The binder, an antibody Fv, covered a helical surface of an anti-sigma factor from Actinomycetes, where a run of acidic side chains lay among arginines and exposed hydrophobic residues.

Target sequence: MSVRLPAVSAYLSVLRTATAGLAARLDFTLDQIEDLRIAVDEACAMLLRHAVPGTDLLAEFELTGQEMTVRVEVNTLGVSSPNREDFAWMVLTALADDVDATSEHADHMAIVLRKRRSTARPA

Starting Fv: VH: QVQLQQSGPRLVRPSQTLSLTCAISGDSINVLFGQWSWIRQSPSRGLEWLGRTSYDYRFYNEYAVSVKSRITVNPDTSRNQFTLQLNSVTPEDTALYYCARDEGTLEHNTLFYWGQGTLVTVSS VL: QSALTQPASVSGSPGQSITISCTGTSSDVGGRGLVTWYQQHPDKAPKVLLYYVKLRASGVSSRFSGSKSGNTASLTISGLQAEDQADYHCSSLTSSGSFVFGGGTKLTVL

Folding the sequences together gives this model.
Amino acid sequence: MSVRLPAVSAYLSVLRTATAGLAARLDFTLDQIEDLRIAVDEACAMLLRHAVPGTDLLAEFELTGQEMTVRVEVNTLGVSSPNREDFAWMVLTALADDVDATSEHADHMAIVLRKRRSTARPA
Amino acid sequence: QVQLQQSGPRLVRPSQTLSLTCAISGDSINVLFGQWSWIRQSPSRGLEWLGRTSYDYRFYNEYAVSVKSRITVNPDTSRNQFTLQLNSVTPEDTALYYCARDEGTLEHNTLFYWGQGTLVTVSS
Amino acid sequence: QSALTQPASVSGSPGQSITISCTGTSSDVGGRGLVTWYQQHPDKAPKVLLYYVKLRASGVSSRFSGSKSGNTASLTISGLQAEDQADYHCSSLTSSGSFVFGGGTKLTVL
Repeated sequence: MSVRLPAVSAYLSVLRTATAGLAARLDFTLDQIEDLRIAVDEACAMLLRHAVPGTDLLAEFELTGQEMTVRVEVNTLGVSSPNREDFAWMVLTALADDVDATSEHADHMAIVLRKRRSTARPA
Repeated sequence: QVQLQQSGPRLVRPSQTLSLTCAISGDSINVLFGQWSWIRQSPSRGLEWLGRTSYDYRFYNEYAVSVKSRITVNPDTSRNQFTLQLNSVTPEDTALYYCARDEGTLEHNTLFYWGQGTLVTVSS
Repeated sequence: QSALTQPASVSGSPGQSITISCTGTSSDVGGRGLVTWYQQHPDKAPKVLLYYVKLRASGVSSRFSGSKSGNTASLTISGLQAEDQADYHCSSLTSSGSFVFGGGTKLTVL
């Protein structure tokens, strides 16, 4: 599933809702849903700091078995990597199981988050 | 690292305006989604958030209901600082005043960086 | 005008565990407001201990943990040490965008 929104903070609530709804379909715990929602929010905030005004944010959601992948990306001006020393990056690594930053070219930045459903209890 | 340095008078007379300044280093006041708050602490009220100025392509201000009619928070990009003005003070406004930087998104606020504090006394 | 309710004081002996509660409403702690816990030693500014209910700030011991259920957040300190003696404050964002604190809890280590 893909969602394309203007790259401004006003539309982040749409992604929060989509993230929570999709994670609930995978029987994520309430804590995991909240963790992933916070991580998506922080990732988008990181990207928006570099987004070219008047362009879009693209979010892609992939649900595979017990894992949810969220990819968010923006167009930038010469920034292709996030600052891994930022508070937001520390939040991402604390709340998601995997975090990666990628770019297709020098004027593009994407963050990929992965969260796996907890199976610790009776599974 | 963000650092916050406070300045301003420590004694203010009743009915006057309390004015404090918070100078920012290590980041710009107009960083996108930057949020900059004033908090006070007294024995009778504990910690009390007073208000903030936030940057999202322009500055937006939010104030606590208890002081909304008397407070102004002013960002100053040229000096990289923000000020508190609290009008018509009474002895009940005597407190230790802090500036702070909020971290996280607009829905998730955590005050990681605090100024050194300024004890302001309101008395005759 | 503390919007969040904390016990005024809590005490424990070294090595014990204690829990400090922070109770709000469905408009803050019970809603989308994520709780922050601050530790404050005398004559110092508050320091973030836990944020987003359960995440530890850099350098904070794993003896500190947080949780939330309904309208109540909890800070648990295991293996109490003398240095844990301090004031503890909780905070939350409200649905109206205000930021509110609890009344504070004085922890005494006996």

All structures here were modeled, and every effect on binding should be read as a prediction rather than a measurement. Binder residues are marked HC (heavy chain) or LC (light chain), and unmarked residues belong to the target. Numbering is sequential along each chain. The parent is the best design at the time, initially the starting Fv.

Judged against the parent, the HC F33->M + HC E103->K variant's predicted hold on the target was far looser. HC F33 in CDR-H1 had rested against S9, A45 and L48, and HC E103 in CDR-H3 against F87. The variant could not be placed reliably, and losing the ring could not be separated from reversing the charge.

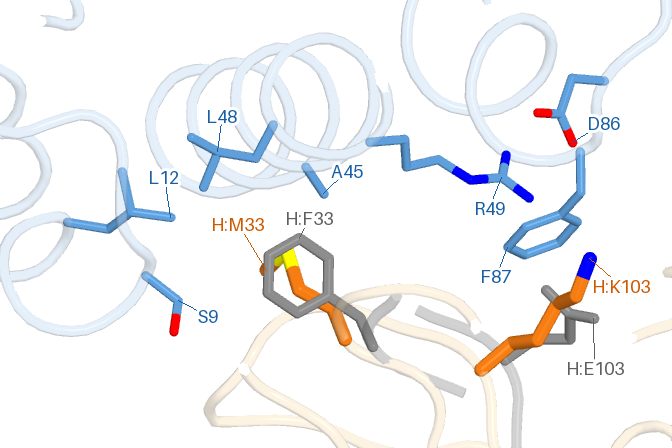
HC F33->M + HC E103->K with S9, A45, L48 and F87, showing old side chains in gray, new ones in orange and target residues in blue. Only one of the repeated predictions is pictured each time, with dashes for its possible hydrogen bonds; some don't hold up in repeat predictions, and the text doesn't count them.

The HC F33->M + HC H108->A variant's computed affinity was lower than the parent's. Methionine kept none of the phenylalanine's packing, and alanine lost the CDR-H3 histidine's light touch on I38 and D41. A flexible chain may have been a poor substitute for a flat ring.

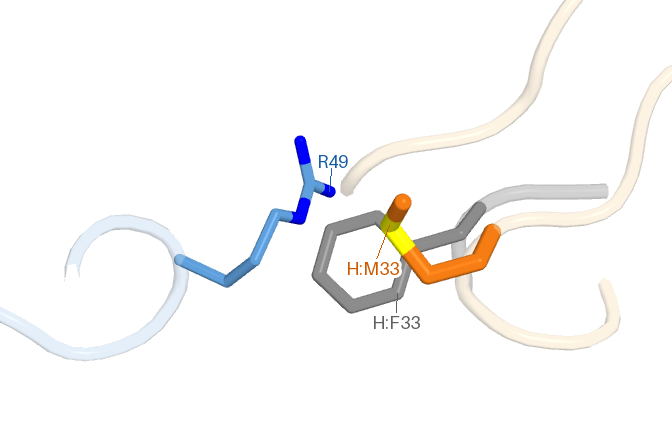
HC F33->M near R49, with the old binder laid onto the new pose.

HC D56->I + LC K54->S left the Fv a much weaker predicted binder. HC D56 in CDR-H2 had hydrogen-bonded to S9, and LC K54 in CDR-L2 had formed a salt bridge with D35. No dependable binding mode emerged, perhaps because isoleucine has no polar side-chain group and serine no charge.

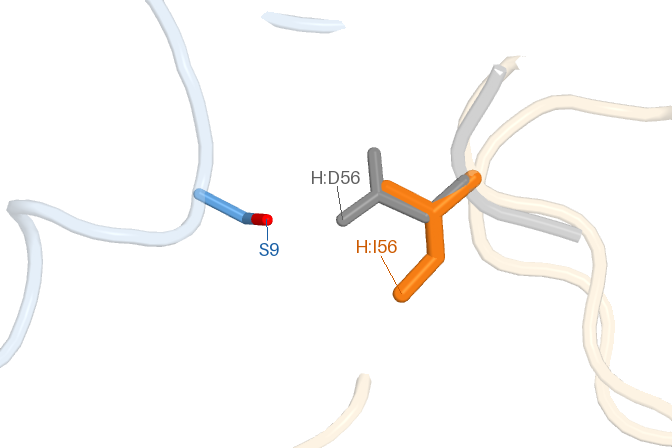
HC D56->I near S9, with the variant laid onto the parent's pose.

The HC D56->S + HC E107->Y variant was predicted to engage the target far less strongly than the parent did. Besides altering the partner of S9, it removed the CDR-H3 carboxylate that paired with R16. That salt bridge was a plausible loss, although the new complex was too uncertain to interpret.

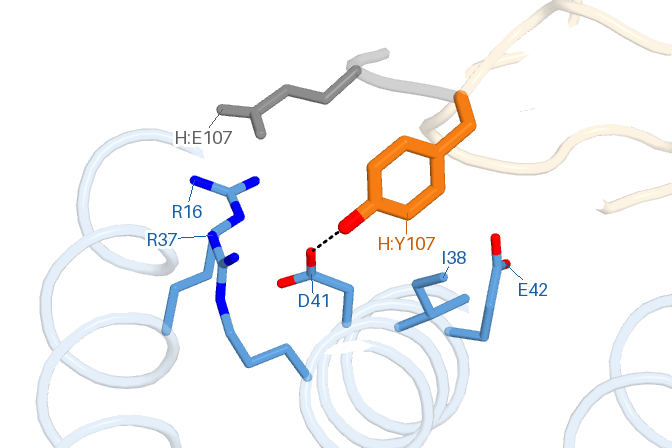
HC E107->Y with R16, I38, D41 and E42.

Carrying LC Y51->Q + LC Y52->V, the Fv was expected to bind much more weakly than the parent. Framework residue LC Y51 had leaned on F87, while LC Y52 in CDR-L2 had covered I38 and V91 and hydrogen-bonded to E42. The variant's position was unresolved, but removing both rings presumably left less to cover this hydrophobic patch.

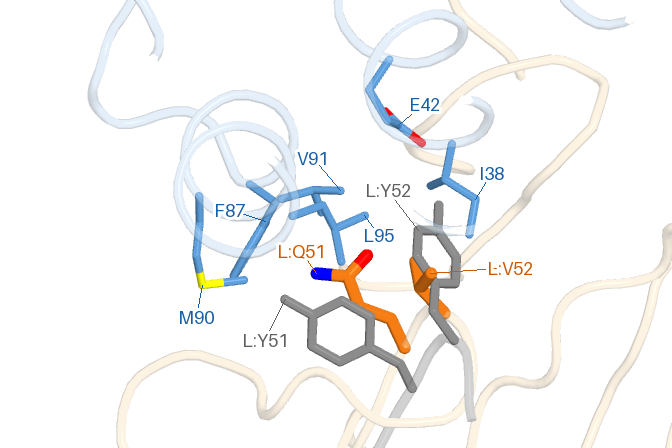
LC Y51->Q + LC Y52->V with I38, E42, F87 and V91.

With HC L32->D + HC F33->Y, the modeled hold was looser than the parent's. HC L32 in CDR-H1 had lain against L48 and R49, but aspartate found no lasting partner, despite the arginine's opposite charge. HC Y33 turned to R49, packing there and bonding to its backbone. HC D56 lost S9, and a new salt bridge from LC R32 to D41 apparently did not compensate.

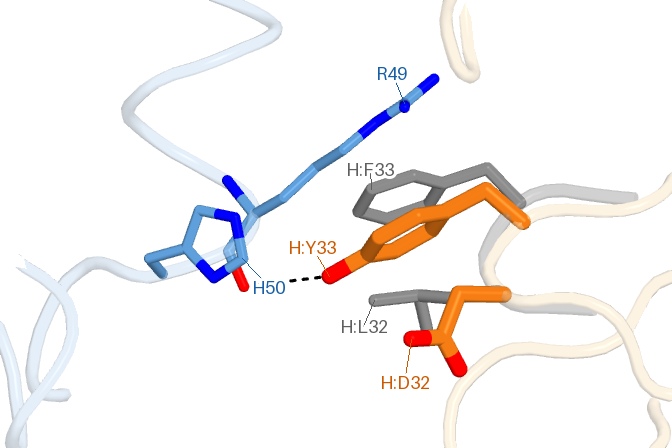
HC L32->D + HC F33->Y near R49 and H50, with the old binder laid onto the new pose.

For HC L32->M + LC Y52->V, predicted affinity fell below the parent's. Methionine did not retain L48 or R49, and valine only grazed I38, giving up V91 and E42. HC H108 gained a hydrogen bond to E42, but the lost packing seemed to matter more.

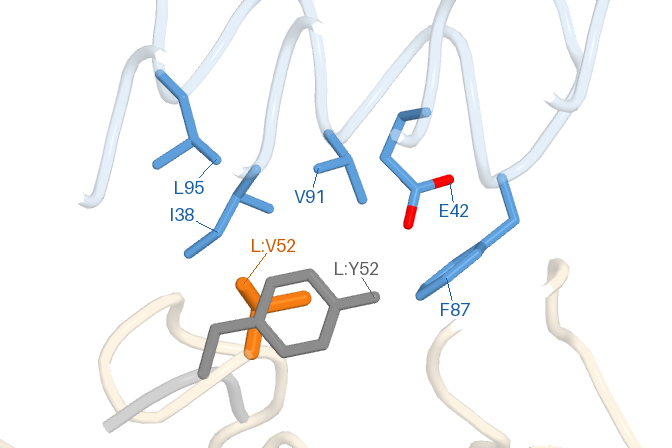
LC Y52->V with I38, E42 and V91.

HC D56->L + LC K54->Y made for a far weaker binder in the model, with no trustworthy placement. Leucine could not supply the hydrogen bond to S9, nor tyrosine the charge facing D35, suggesting that bulk was no substitute for at least one of these polar links.

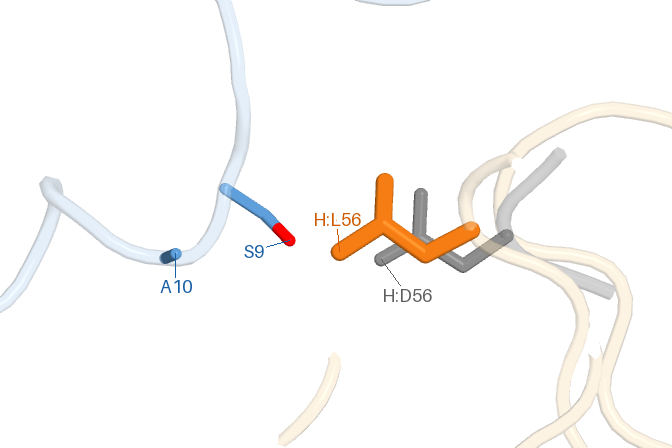
HC D56->L near S9 and A10.

The HC T105->A + HC N109->S variant was predicted to engage the target more strongly than the parent did, and replaced it. In CDR-H3, HC T105 had sat against D41 and E42; alanine kept D41 and bonded to E42 through its backbone. HC H108 now packed against D41 and hydrogen-bonded to it. HC 109 had no persistent contact before or after, so any contribution was probably through loop shape.

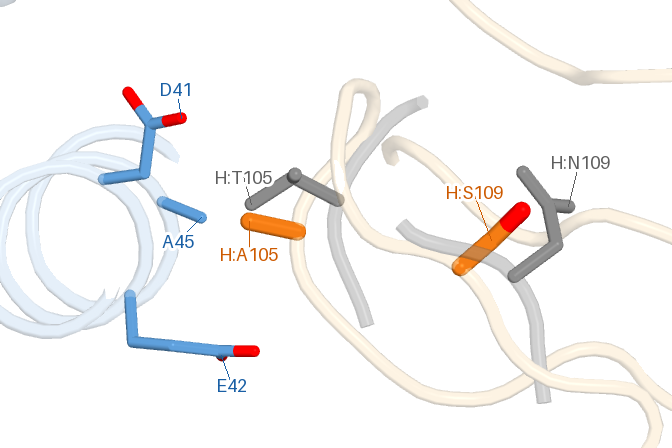
HC T105->A + HC N109->S with D41, E42 and A45.

Carrying HC E103->L + HC A105->T, the Fv was a stronger predicted binder and became the parent, retaining HC S109. Leucine met F87 as glutamate had, plausibly suiting the ring better and removing a negative charge near an acidic surface. The restored threonine packed against D41 and E42 and now hydrogen-bonded to D41. Either mutation could have supplied the gain.

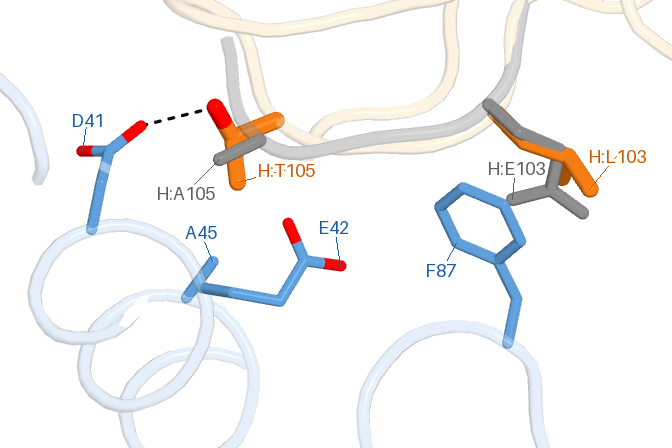
HC E103->L + HC A105->T with D41, E42 and F87.

Against this parent, the HC F33->Y + HC E107->Q variant's computed hold was far looser. Neutral glutamine lost R16, while tyrosine left S9, A45 and L48, keeping R49 and bonding to H50. The Fv shifted, parting HC L32 from R49 and HC D56 from S9. Both mutations nearly preserved shape, which pointed to charge or polarity as the cause.

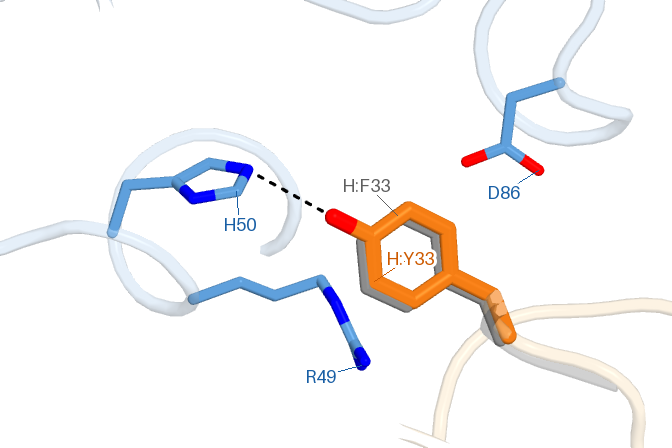
HC F33->Y near R49, H50 and D86, with the old binder laid onto the new pose.

The HC E107->Y + HC H108->G variant's modeled affinity was much lower than the parent's. Tyrosine gave up the R16 salt bridge and took over the histidine's contacts with I38 and D41, also reaching E42, while glycine held nothing. The binder moved and CDR-H1 lost contacts with R49 and S9, so the new packing seemed to come at a cost elsewhere.

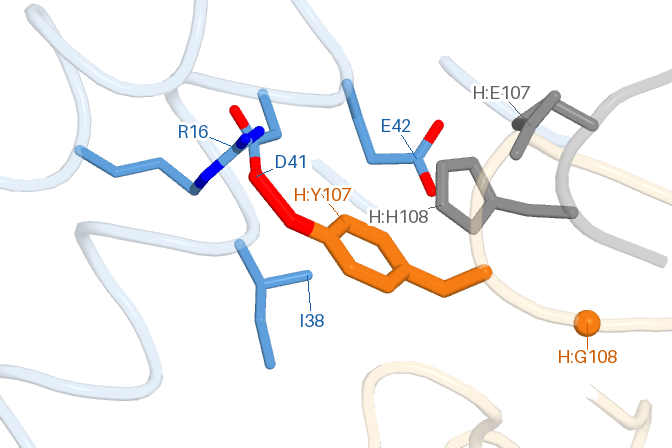
HC E107->Y + HC H108->G near R16, I38, D41 and E42, with the old binder laid onto the new pose.

HC T105->A + HC H108->P left a far weaker predicted binder. Both hydrogen bonds to D41 disappeared: alanine merely brushed E42 and A45, and proline made no stable contact. HC E107 lost its packing against R16 and approached the like-charged D41. Since HC A105 had been tolerated earlier, distortion of the loop by proline was the likelier cause.

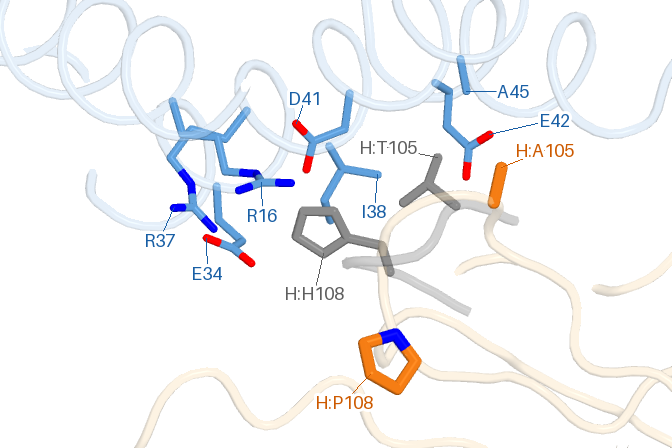
HC T105->A + HC H108->P with R16, I38, D41 and E42.

In the model, the HC F33->V + HC F112->G variant engaged the target far less strongly than the parent did. Valine reached only L48, and glycine removed the CDR-H3 ring that had met F87. HC T110 picked up F87, but HC T105 and HC H108 lost packing along the acidic helix. The smaller residues probably left too little surface to seat the loops.

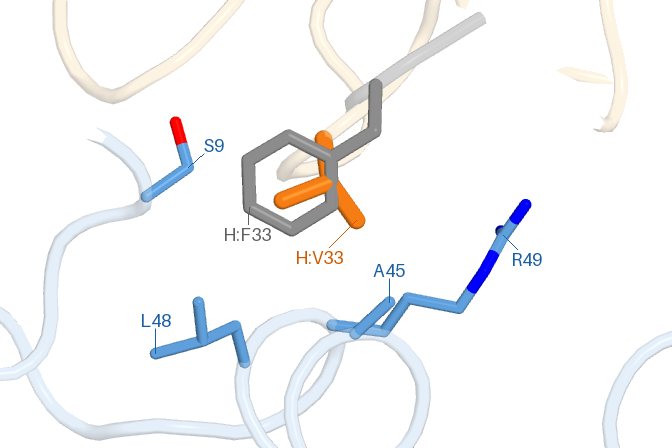
HC F33->V with S9, A45, L48 and R49.

Carrying HC G104->Y + HC T110->I, both in CDR-H3, the Fv was expected to be a much weaker binder than the parent. Isoleucine turned a glancing contact with F87 into packing, but tyrosine found no partner where glycine had skimmed E42, R49 and F87. Hydrogen bonds from HC T105 to D41 and HC L32 to R49 vanished, hinting that the loop needed glycine's small size or flexibility.

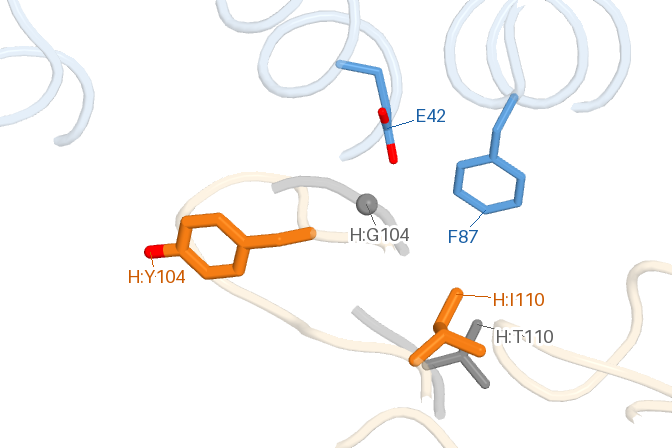
HC G104->Y + HC T110->I with E42 and F87.

Relative to the parent, the HC T105->Y + LC Y51->H variant's predicted grip was far looser. HC Y105 reached L12, D41 and A45 and made a backbone hydrogen bond to E42, but lacked threonine's bond to D41, and HC E107 no longer packed against R16. Histidine still touched F87. Crowding in CDR-H3 was one possible cause, and a poorer partner for F87 another.

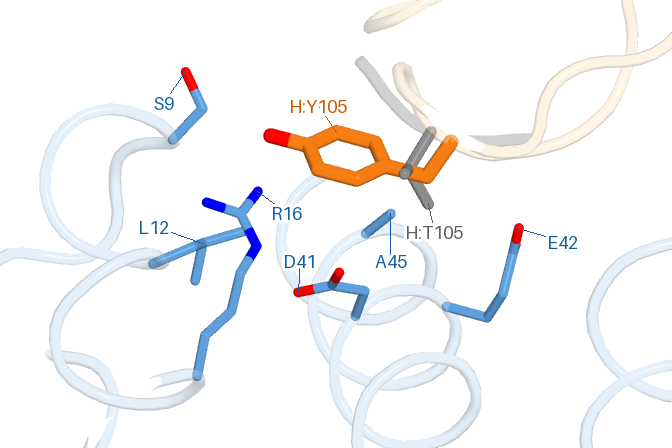
HC T105->Y with L12, R16, D41, E42 and A45.

The HC H108->Y + HC F112->Y variant's computed affinity was higher than the parent's, and both mutations were kept. HC Y108 gave up histidine's hydrogen bond but still lay against I38 and D41 and now reached R16, whose flat guanidinium group can suit an aromatic ring. HC Y112 preserved the F87 contact. The wider packing offered an explanation, though neither mutation was tested alone.

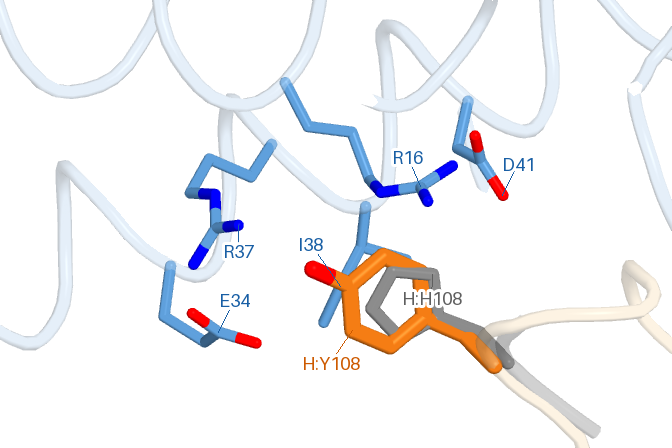
HC H108->Y with R16, I38 and D41.

This variant was the best overall and was predicted to bind far better than the starting Fv, from which it differed by HC E103->L + HC H108->Y + HC N109->S + HC F112->Y, all in CDR-H3.

Final Fv: VH: QVQLQQSGPRLVRPSQTLSLTCAISGDSINVLFGQWSWIRQSPSRGLEWLGRTSYDYRFYNEYAVSVKSRITVNPDTSRNQFTLQLNSVTPEDTALYYCARDLGTLEYSTLYYWGQGTLVTVSS VL: QSALTQPASVSGSPGQSITISCTGTSSDVGGRGLVTWYQQHPDKAPKVLLYYVKLRASGVSSRFSGSKSGNTASLTISGLQAEDQADYHCSSLTSSGSFVFGGGTKLTVL

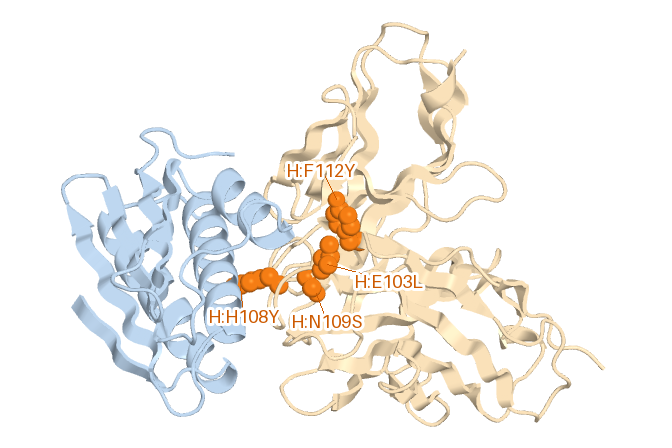
The whole final complex, with the target pale blue, the binder pale orange and side chains that differ from the start as orange spheres.

The predictions favored a binder that surrounded F87 with nonpolar or aromatic side chains (HC L103, HC Y112 and LC Y51), covered I38 and V91 with LC Y52, and laid HC Y108 across R16, I38 and D41. Around A45, L48 and R49 they favored keeping HC L32 and HC F33. The preferred polar partners were an acid at HC 107 for R16, a base at LC 54 for D35, aspartate at HC 56 for S9, and a small residue such as threonine at HC 105 for D41. Because mutations came in pairs, each preference remained an inference. The models disfavored shrinking the interface rings, neutralizing the salt bridges, adding bulk at HC 104 or HC 105, and placing alanine, glycine or proline at HC 108.